Q: What surface does this antibody Fv cover?

A: It covers a helical face of a four helix bundle protein from Verrucomicrobiales, where a small hydrophobic patch lies among acidic and basic side chains. All structures and binding outcomes here are computed, not measured.

Q: The target sequence is: MDPEPTKTFEDLEAWKSGREFRIFVFRNILPILTKAREYDLGDQLKRSSRSVTHNIAEGHGRFHFLDNYRFCSQARGSLNEVLDQIITCHDDSLISNDLYESGRDHFNKTLRILNGYMSWLKRSAQQQAPKKPLN

The starting Fv is: VH: EVQLVESGGGLVQPGGSLRLSCATSGFTFSIFAMSWVRQPPGKALEWLGFIESEISGGTTEYSASVKGRFSISRDNSQSILYLQMNTLRAEDSATYYCARTRIDTKGMDYWGQGTSVTVSS VL: DIVMTQSPSSLAVSAGEKVTMSCKSSQSLLYYYDNKNSLAWYQQKPGQSPKLLIYWASNRASGVPDRFTGSGSGTDFTLTINGVQAEDLAVYYCKQYYSGYTFGGGTKLELK

Folding the sequences together gives this model.
């Protein structure tokens, strides 16, 4: 008998896709940067890839849809930072073209899912509380 | 340099089984999704299913036409993709292709040359 | 399921002519926020496996000559070959990847 699944941010497709992207970065890119002694770039990439899922999870814990949306907007900013850092890795000939193309694929997938979720949040906020001004 | 080579096709009776293999080389197999596509003689391409990359948990998805009869698996250590076909029917007669599948574009950017399967009594 | 309809089923042209072929989907393939259409085009020459030509409706795959142009959005898509050459004899398939994967029925290009 299977246990009842927990309904948390873990059910969000945006979080799942962001998690897969973080795992891709940690398994395939960060070891290369460590071997190349690119510690600053590696630390930046760690922080930005972790920030994507952290912000999606924090937004999910917020009562108001627009608060959630704002955290997702921060997650999208971090997602763009990950892409910039992967482009930097490729421009500096630190990663192969296969890894670069796969990294862009992960970015594009996560961006599409996150944008869809954010669009849903914005519509839901407009329907839930049209009379109260937001600060 | 990227190569995909299907094998295991042949003649089989209705109700029978076959396992197709797709040997790959020239790319990092484990980080890509992989698809199976078939083409009956003189007819259009039909996507059968895919298997996700290792990072995505290697999960599978199937078209309605083969779900429950066909099974896709992969051996990332040997860079081989498999298609197990059970309960074969005459309408399963086709050339079977494997293809490397991009995560975002879902583009099948490299294809094998195909292996022929004929199901007849 | 998304149904993909290609037209015409076949056409014959002379070398050097401009060719267009149509692909229509039963629902929109456009994602609003990034304006990307989940549509690809494949070329299959006689006796060969398919080859990816176009992804995201208009992006040429690596090594594809610039005479191949993908266009369209939403439900209506076009593949154009500007200056058809002998090696372009093939069947052309569109494929949606918005929800599942569906190929069109194909358009066969013949040279007179």
């Amino acid at each position: 008998m299977d246990p009842e699944p927990t309904k948390t941010f873990e059910d969000l497709e945006a979080w799942k896709s962001g998690r897969e992207f973080r795992i891709f970065v940690f398994r395939n890119i960060l070891p290369i940067l460590t071997k190349a002694r690119e510690y600053d770039l590696g630390d930046q990439l760690k922080r930005s890839s972790r920030s994507v899922t952290h912000n999606i999870a924090e937004g999910h814990g917020r009562f108001h849809f627009l608060d959630n949306y704002r955290f997702c907007s921060q997650a999208r900013g971090s997602l763009n930072e990950v892409l910039d850092q992967i482009i930097t890795c490729h421009d500096d000939s630190l990663i192969s073209n296969d890894l670069y193309e796969s990294g862009r694929d992960h970015f594009n997938k996560t961006l599409r899912i996150l944008n869809g979720y954010m669009s849903w949040l914005k519509r839901s906020a407009q329907q839930q509380a049209p009379k109260k001004p937001l600060n | 340099e990227v190569q995909l080579v299907e094998s295991g096709g042949g003649l089989v009776q209705p109700g029978g089984s076959l396992r197709l293999s797709c040997a790959t080389s020239g790319f990092t197999f484990s980080i890509f999704a992989m698809s199976w596509v078939r083409q009956p003689p003189g007819k259009a391409l039909e996507w059968l299913g895919f298997i996700e990359s290792e990072i995505s948990g290697g999960t599978t998805e199937y078209s309605a036409s083969v779900k429950g009869r066909f099974s896709i698996s992969r051996d990332n250590s040997q860079s081989i993709l498999y298609l197990q076909m059970n309960t074969l029917r005459a309408e399963d007669s086709a050339t079977y292709y494997c293809a490397r599948t991009r995560i975002d574009t879902k583009g099948m950017d490299y294809w094998g040359q195909g292996t022929s399967v004929t199901v007849s009594s | 399921d998304i149904v993909m309809t290609q037209s015409p089923s076949s056409l014959a042209v002379s070398a050097g002519e401009k060719v267009t072929m149509s692909c229509k989907s039963s629902q929109s393939l456009l994602y609003y926020y990034d304006n990307k259409n989940s549509l690809a085009w494949y070329q299959q020459k006689p006796g060969q496996s398919p080859k990816l030509l176009i992804y995201w409706a208009s992006n040429r795959a690596s090594g594809v000559p610039d005479r191949f142009t993908g266009s369209g959005s939403g439900t209506d898509f076009t593949l154009t070959i500007n200056g058809v050459q002998a090696e372009d004899l093939a069947v052309y398939y569109c494929k949606q990847y918005y929800s599942g994967y569906t190929f069109g029925g194909g358009t066969k290009l013949e040279l007179k």

How are residues named?

A: Numbering is sequential along each chain, not by an antibody scheme. Binder residues carry VH or VL; all others are the target's. Each step mutates the best design so far, called the template.

Q: Imagine the starting design with VH F32L + VH I103Y. How does its affinity compare?

A: Predicted affinity is far lower. In the template, VH F32 grazes D98 and VH I103 rests against D105 and H106. Tyrosine may be too bulky there, but the variant has no reliable pose to confirm it.

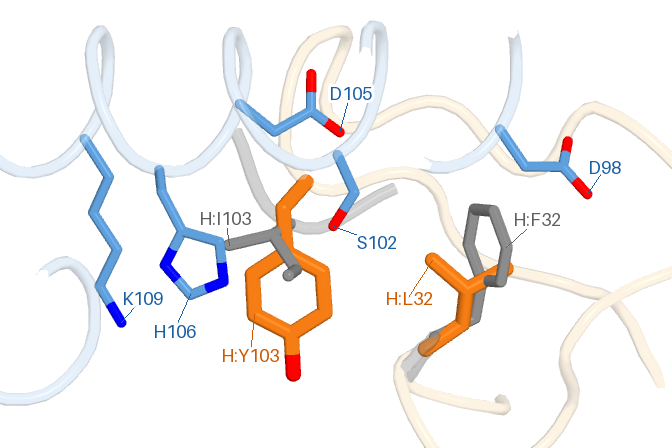
VH F32L + VH I103Y is overlaid on the template's pose near D98, D105 and H106, with old side chains gray, new ones orange and target residues blue. Here and below, any dashes link polar atoms that lie close in one sampled model; a bond that most other predictions lack is treated as absent in the text.

Q: Could VH I31L + VH I55V give a tighter hold?

A: Yes, a tighter predicted hold, making this the template. VH I31 touches only S102, while leucine, branching farther from the backbone, also reaches F24, D98 and L99. VH V55 keeps the contacts with E20, I23 and F24. Better hydrophobic coverage may explain the gain, though neither mutation is tested alone.

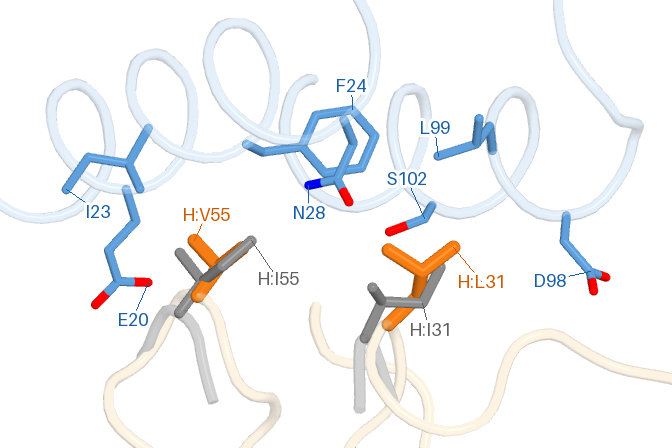
VH I31L + VH I55V appears with E20, I23, F24, L99 and S102.

Q: What is your verdict on VH L31I + VL Y33F: help, hindrance or neither?

A: Neither, by prediction, so the template stays. VH I31 keeps F24, L99 and S102 but loses D98, which VH F32 picks up. Without its hydroxyl, the VL 33 ring keeps G116 and loses W120.

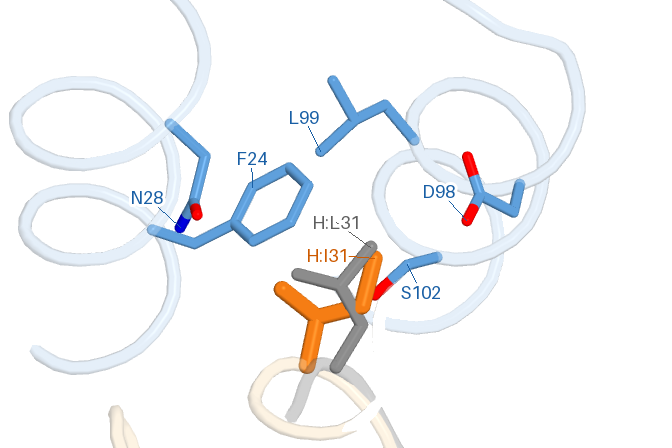
VH L31I is shown beside F24, D98, L99 and S102.

Q: Suppose VH S56K + VH R102N is present. Is the binder poorer?

A: Yes, it is predicted to be far poorer, with no dependable pose. The mutations remove VH S56, which hydrogen-bonds to E20, and VH R102, which forms salt bridges with E101 and D105. Neutral asparagine cannot replace that charge pairing.

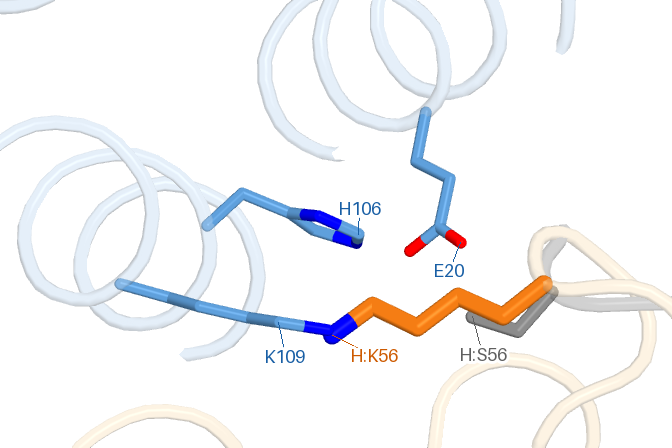
VH S56K is overlaid on the template's pose near E20, H106 and K109.

Q: Does VH V55S + VH S56K + VL D34Y bind better or worse than the template?

A: Much worse in the model, and its placement is uncertain. The step plausibly disturbs three contacts: hydrophobic packing by VH V55, the VH S56 bond to E20, and the VL D34 salt bridge with R112.

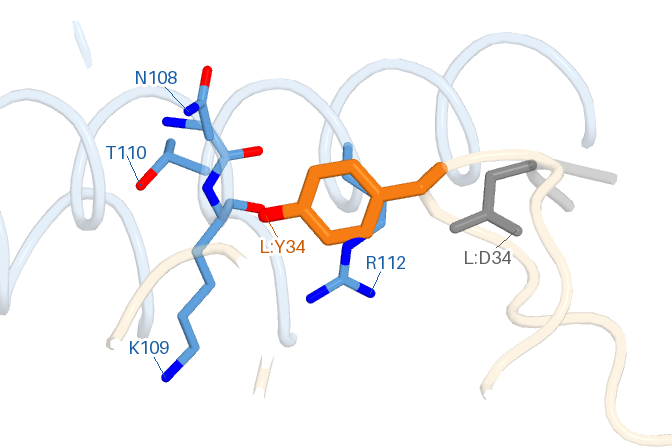
VL D34Y is overlaid on the template's pose near K109 and R112.

Q: Good or bad for binding: VH V55M + VH I103V?

A: Very bad, by prediction. Methionine may be too long where VH V55 meets E20, I23 and F24, and shortening VH I103 may loosen its fit against D105 and H106. Without a trustworthy pose, both remain guesses.

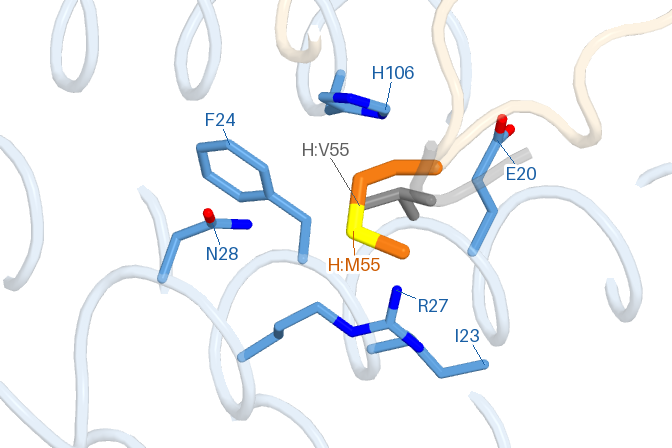
VH V55M appears with E20, I23, F24 and R27.

Q: Imagine the template with VH S56R + VL Y32M. How does affinity compare?

A: Computed affinity is far lower, and no convincing pose emerges. Both mutations remove hydrogen-bonding side chains: VH S56 bonds to E20 and VL Y32 to R123. Arginine might seem a natural partner for E20, but it may not fit.

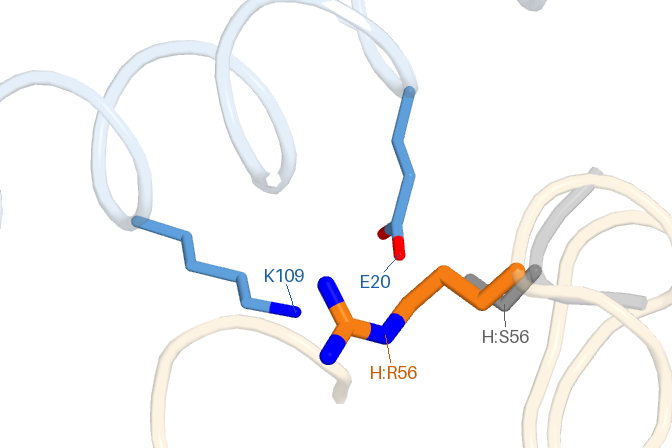
VH S56R is overlaid on the template's pose near E20 and K109.

Q: Could VH L31I + VH D104Y + VL Y33F tighten the hold?

A: Yes, the predicted hold is far tighter, and all three enter the template. VH L31I + VL Y33F alone is about neutral, which points to VH D104Y. Tyrosine gives up a salt bridge with R112, keeps packing against D105, N108 and K109, and adds a backbone hydrogen bond to D105. Replacing a negative charge beside D105 with a broad ring probably helps. Meanwhile VH I31 gains a backbone bond to S102, VL F33 meets N115, G116 and S119, and VH E52 pairs with K109.

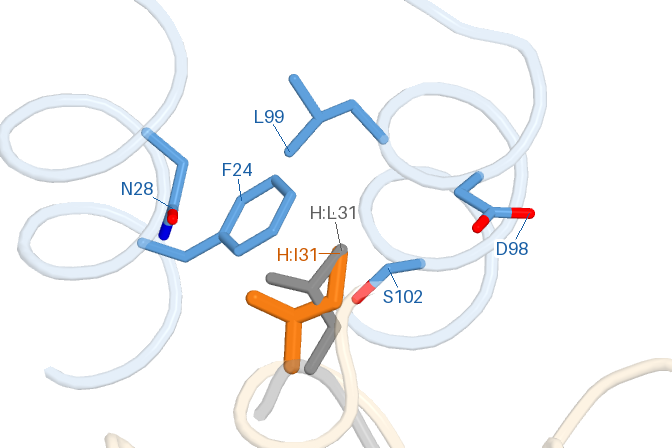
VH L31I is shown among F24, D98, L99 and S102.

Q: Is VH I31L + VH S56T a help, a hindrance or neither?

A: A predicted help, and both are carried forward. VH L31 regains F24 while keeping the backbone bond to S102. VH T56 lies against E20 instead of hydrogen-bonding to it. Added packing is a plausible cause, but the credit cannot be divided.

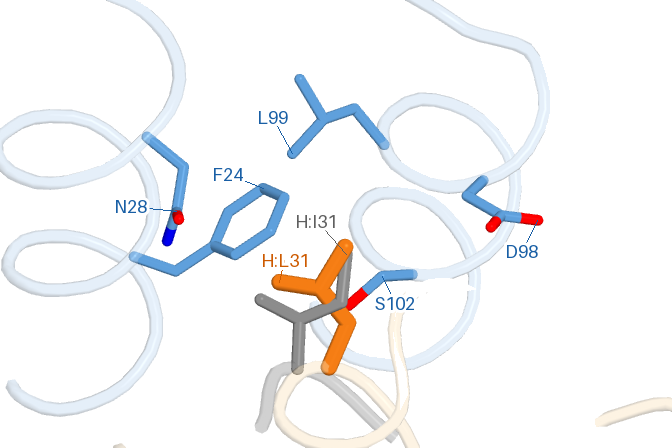
VH I31L appears with F24, D98, L99 and S102.

Q: Suppose the next step is VH E52W + VL Y32Q. Is that a poorer binder?

A: Yes, far poorer in the prediction. VH W52 leans on D105 and K109 but forfeits the salt bridge to K109. VL Q32 loses the tyrosine's hydrogen bond to S119 and finds no lasting partner. The new packing apparently cannot repay these losses.

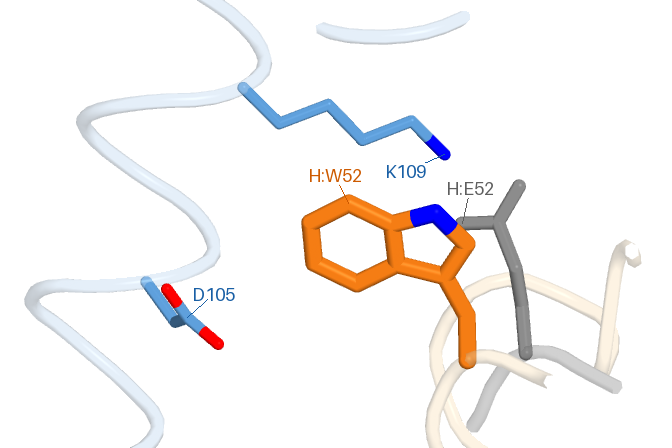
VH E52W is shown with D105 and K109.

Q: Does VH E52I + VL W56H bind better or worse?

A: Far worse, as modelled, with no settled pose. Isoleucine cannot keep the VH E52 salt bridge to K109 either. VL W56 only brushes N108 and R112, so contacts say little about its part.

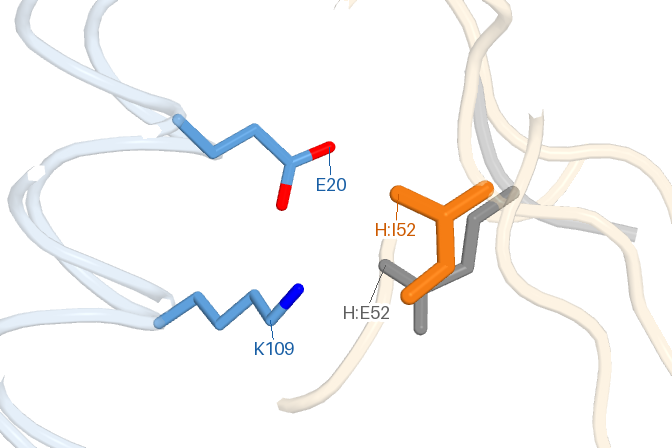
VH E52I appears with E20 and K109.

Q: Good or bad: VH R100H + VL F33L + VL D34N?

A: Very bad for predicted binding, and the pose is unresolved. In the template, VH R100 hardly reaches D98, VL F33 covers N115 and S119, and VL D34 pairs with R112. Losing that charge pair is one plausible cause.

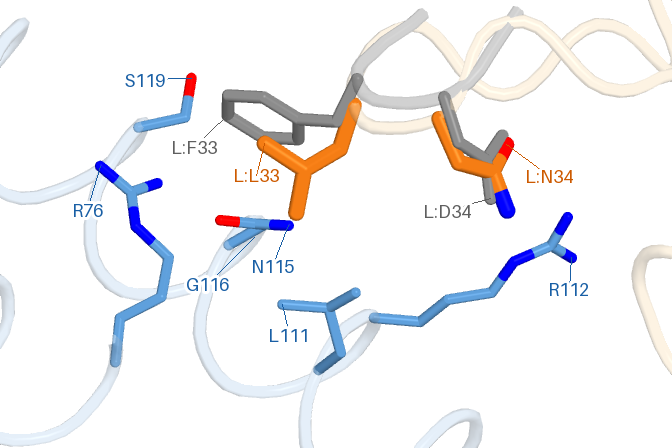
VL F33L + VL D34N is overlaid on the template's pose near R112, N115 and S119.

Q: Imagine only VH L31I + VH T105S changing. Where does affinity go?

A: It is expected to be lower. VH I31 keeps leucine's partners, whereas VH S105 loses threonine's hydrogen bond to D105 and its contact with N108. Threonine's methyl may help orient its hydroxyl, although the VH E52 bridge to K109 also disappears.

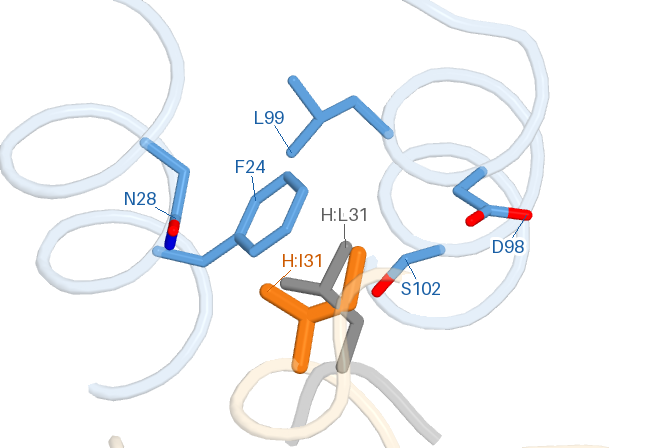
VH L31I is drawn with F24, D98, L99 and S102.

Q: Could VH V55L + VH T105R give a tighter hold?

A: No, a far looser one is predicted. VH L55 trades E20 for F24 while keeping I23. VH R105 makes no stable contact despite its positive charge, giving up threonine's links to D105 and N108.

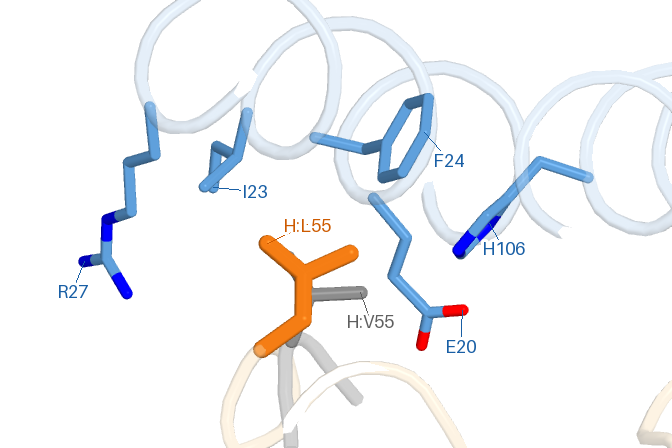
VH V55L appears with E20, I23 and F24.

Q: What is your verdict on VH S53I + VL Y32L + VL D34F?

A: A large predicted hindrance. VH I53, like the serine, only skims H106. VL L32 loses the bond to S119, and VL F34 exchanges the R112 salt bridge for packing against R112 and I113. Hydrophobic contact seems a poor substitute here.

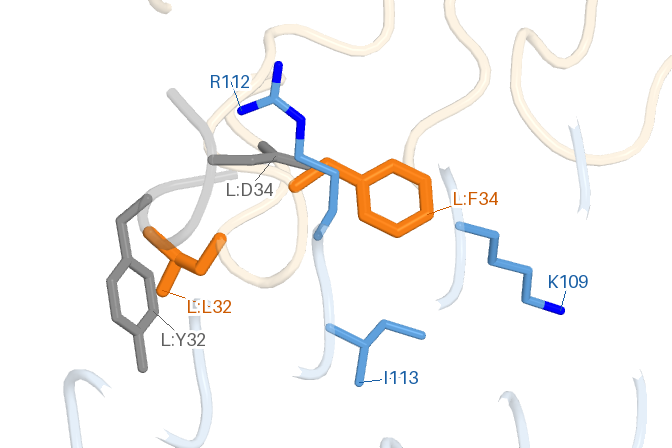
VL D34F + VL Y32L is shown near K109, R112 and I113, with the template overlaid on the variant's pose.

Q: Suppose VL Y31N + VL S38A is present. Does binding suffer?

A: No, it is predicted to be about as good, and the template stays. VL N31 still touches R112. The hydrogen bonds from VL Y31 to the R112 backbone, VL S38 to R112 and VL Y32 to S119 all vanish, suggesting they are dispensable. Losing the S119 bond therefore may not explain the earlier setbacks.

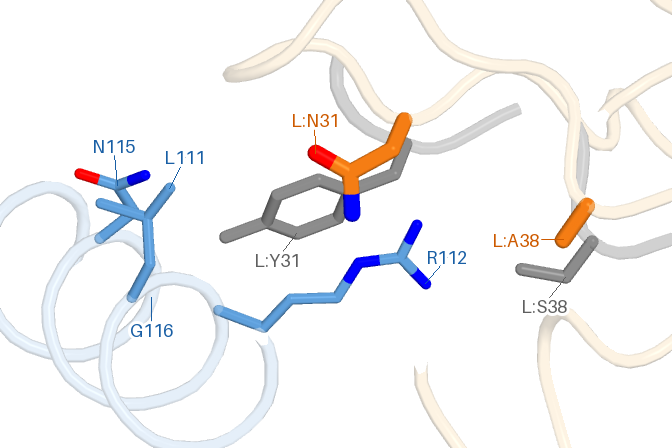
VL Y31N + VL S38A appears with L111, R112, N115 and G116.

Q: Which design comes out best?

A: The one carrying VH I31L + VH I55V + VH S56T + VH D104Y + VL Y33F. It has a confidently modelled interface and is predicted to bind far better than the start.

Its sequence is: VH: EVQLVESGGGLVQPGGSLRLSCATSGFTFSLFAMSWVRQPPGKALEWLGFIESEVTGGTTEYSASVKGRFSISRDNSQSILYLQMNTLRAEDSATYYCARTRIYTKGMDYWGQGTSVTVSS VL: DIVMTQSPSSLAVSAGEKVTMSCKSSQSLLYYFDNKNSLAWYQQKPGQSPKLLIYWASNRASGVPDRFTGSGSGTDFTLTINGVQAEDLAVYYCKQYYSGYTFGGGTKLELK

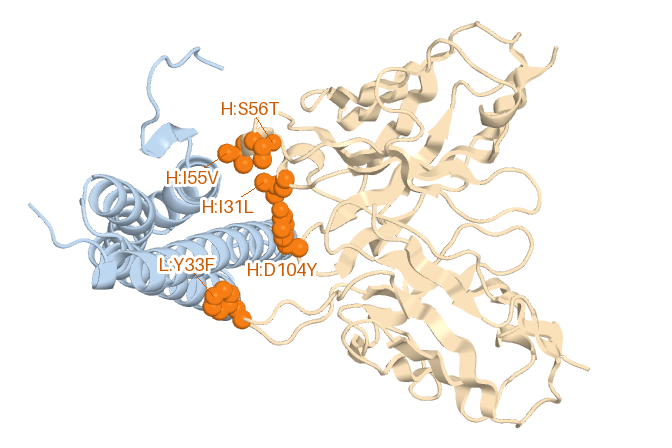
The final complex shows the target in pale blue and the binder in pale orange, with side chains that differ from the start as orange spheres.

Q: What does this target want from a binder?

A: Most clearly, the predictions favor tyrosine over aspartate at VH 104, against N108 and K109. Around the hydrophobic patch they favor leucine at VH 31 for F24 and L99, compact valine at VH 55 for I23, and a small residue such as threonine at VH 56 beside E20.

They also favor keeping complementary charges: VH R102 for E101 and D105, VH E52 for K109, and VL D34 for R112. The best design retains VH T105 to hydrogen-bond with D105, along with aromatic rings at VL 32 and VL 33 near S119.

They disfavor variants with long basic side chains at VH 56 or VH 105, uncharged replacements for those salt bridges, or substitutions at VH I103 or VL Y32. Each such mutation comes with others, so these warnings apply most firmly to the combinations tried.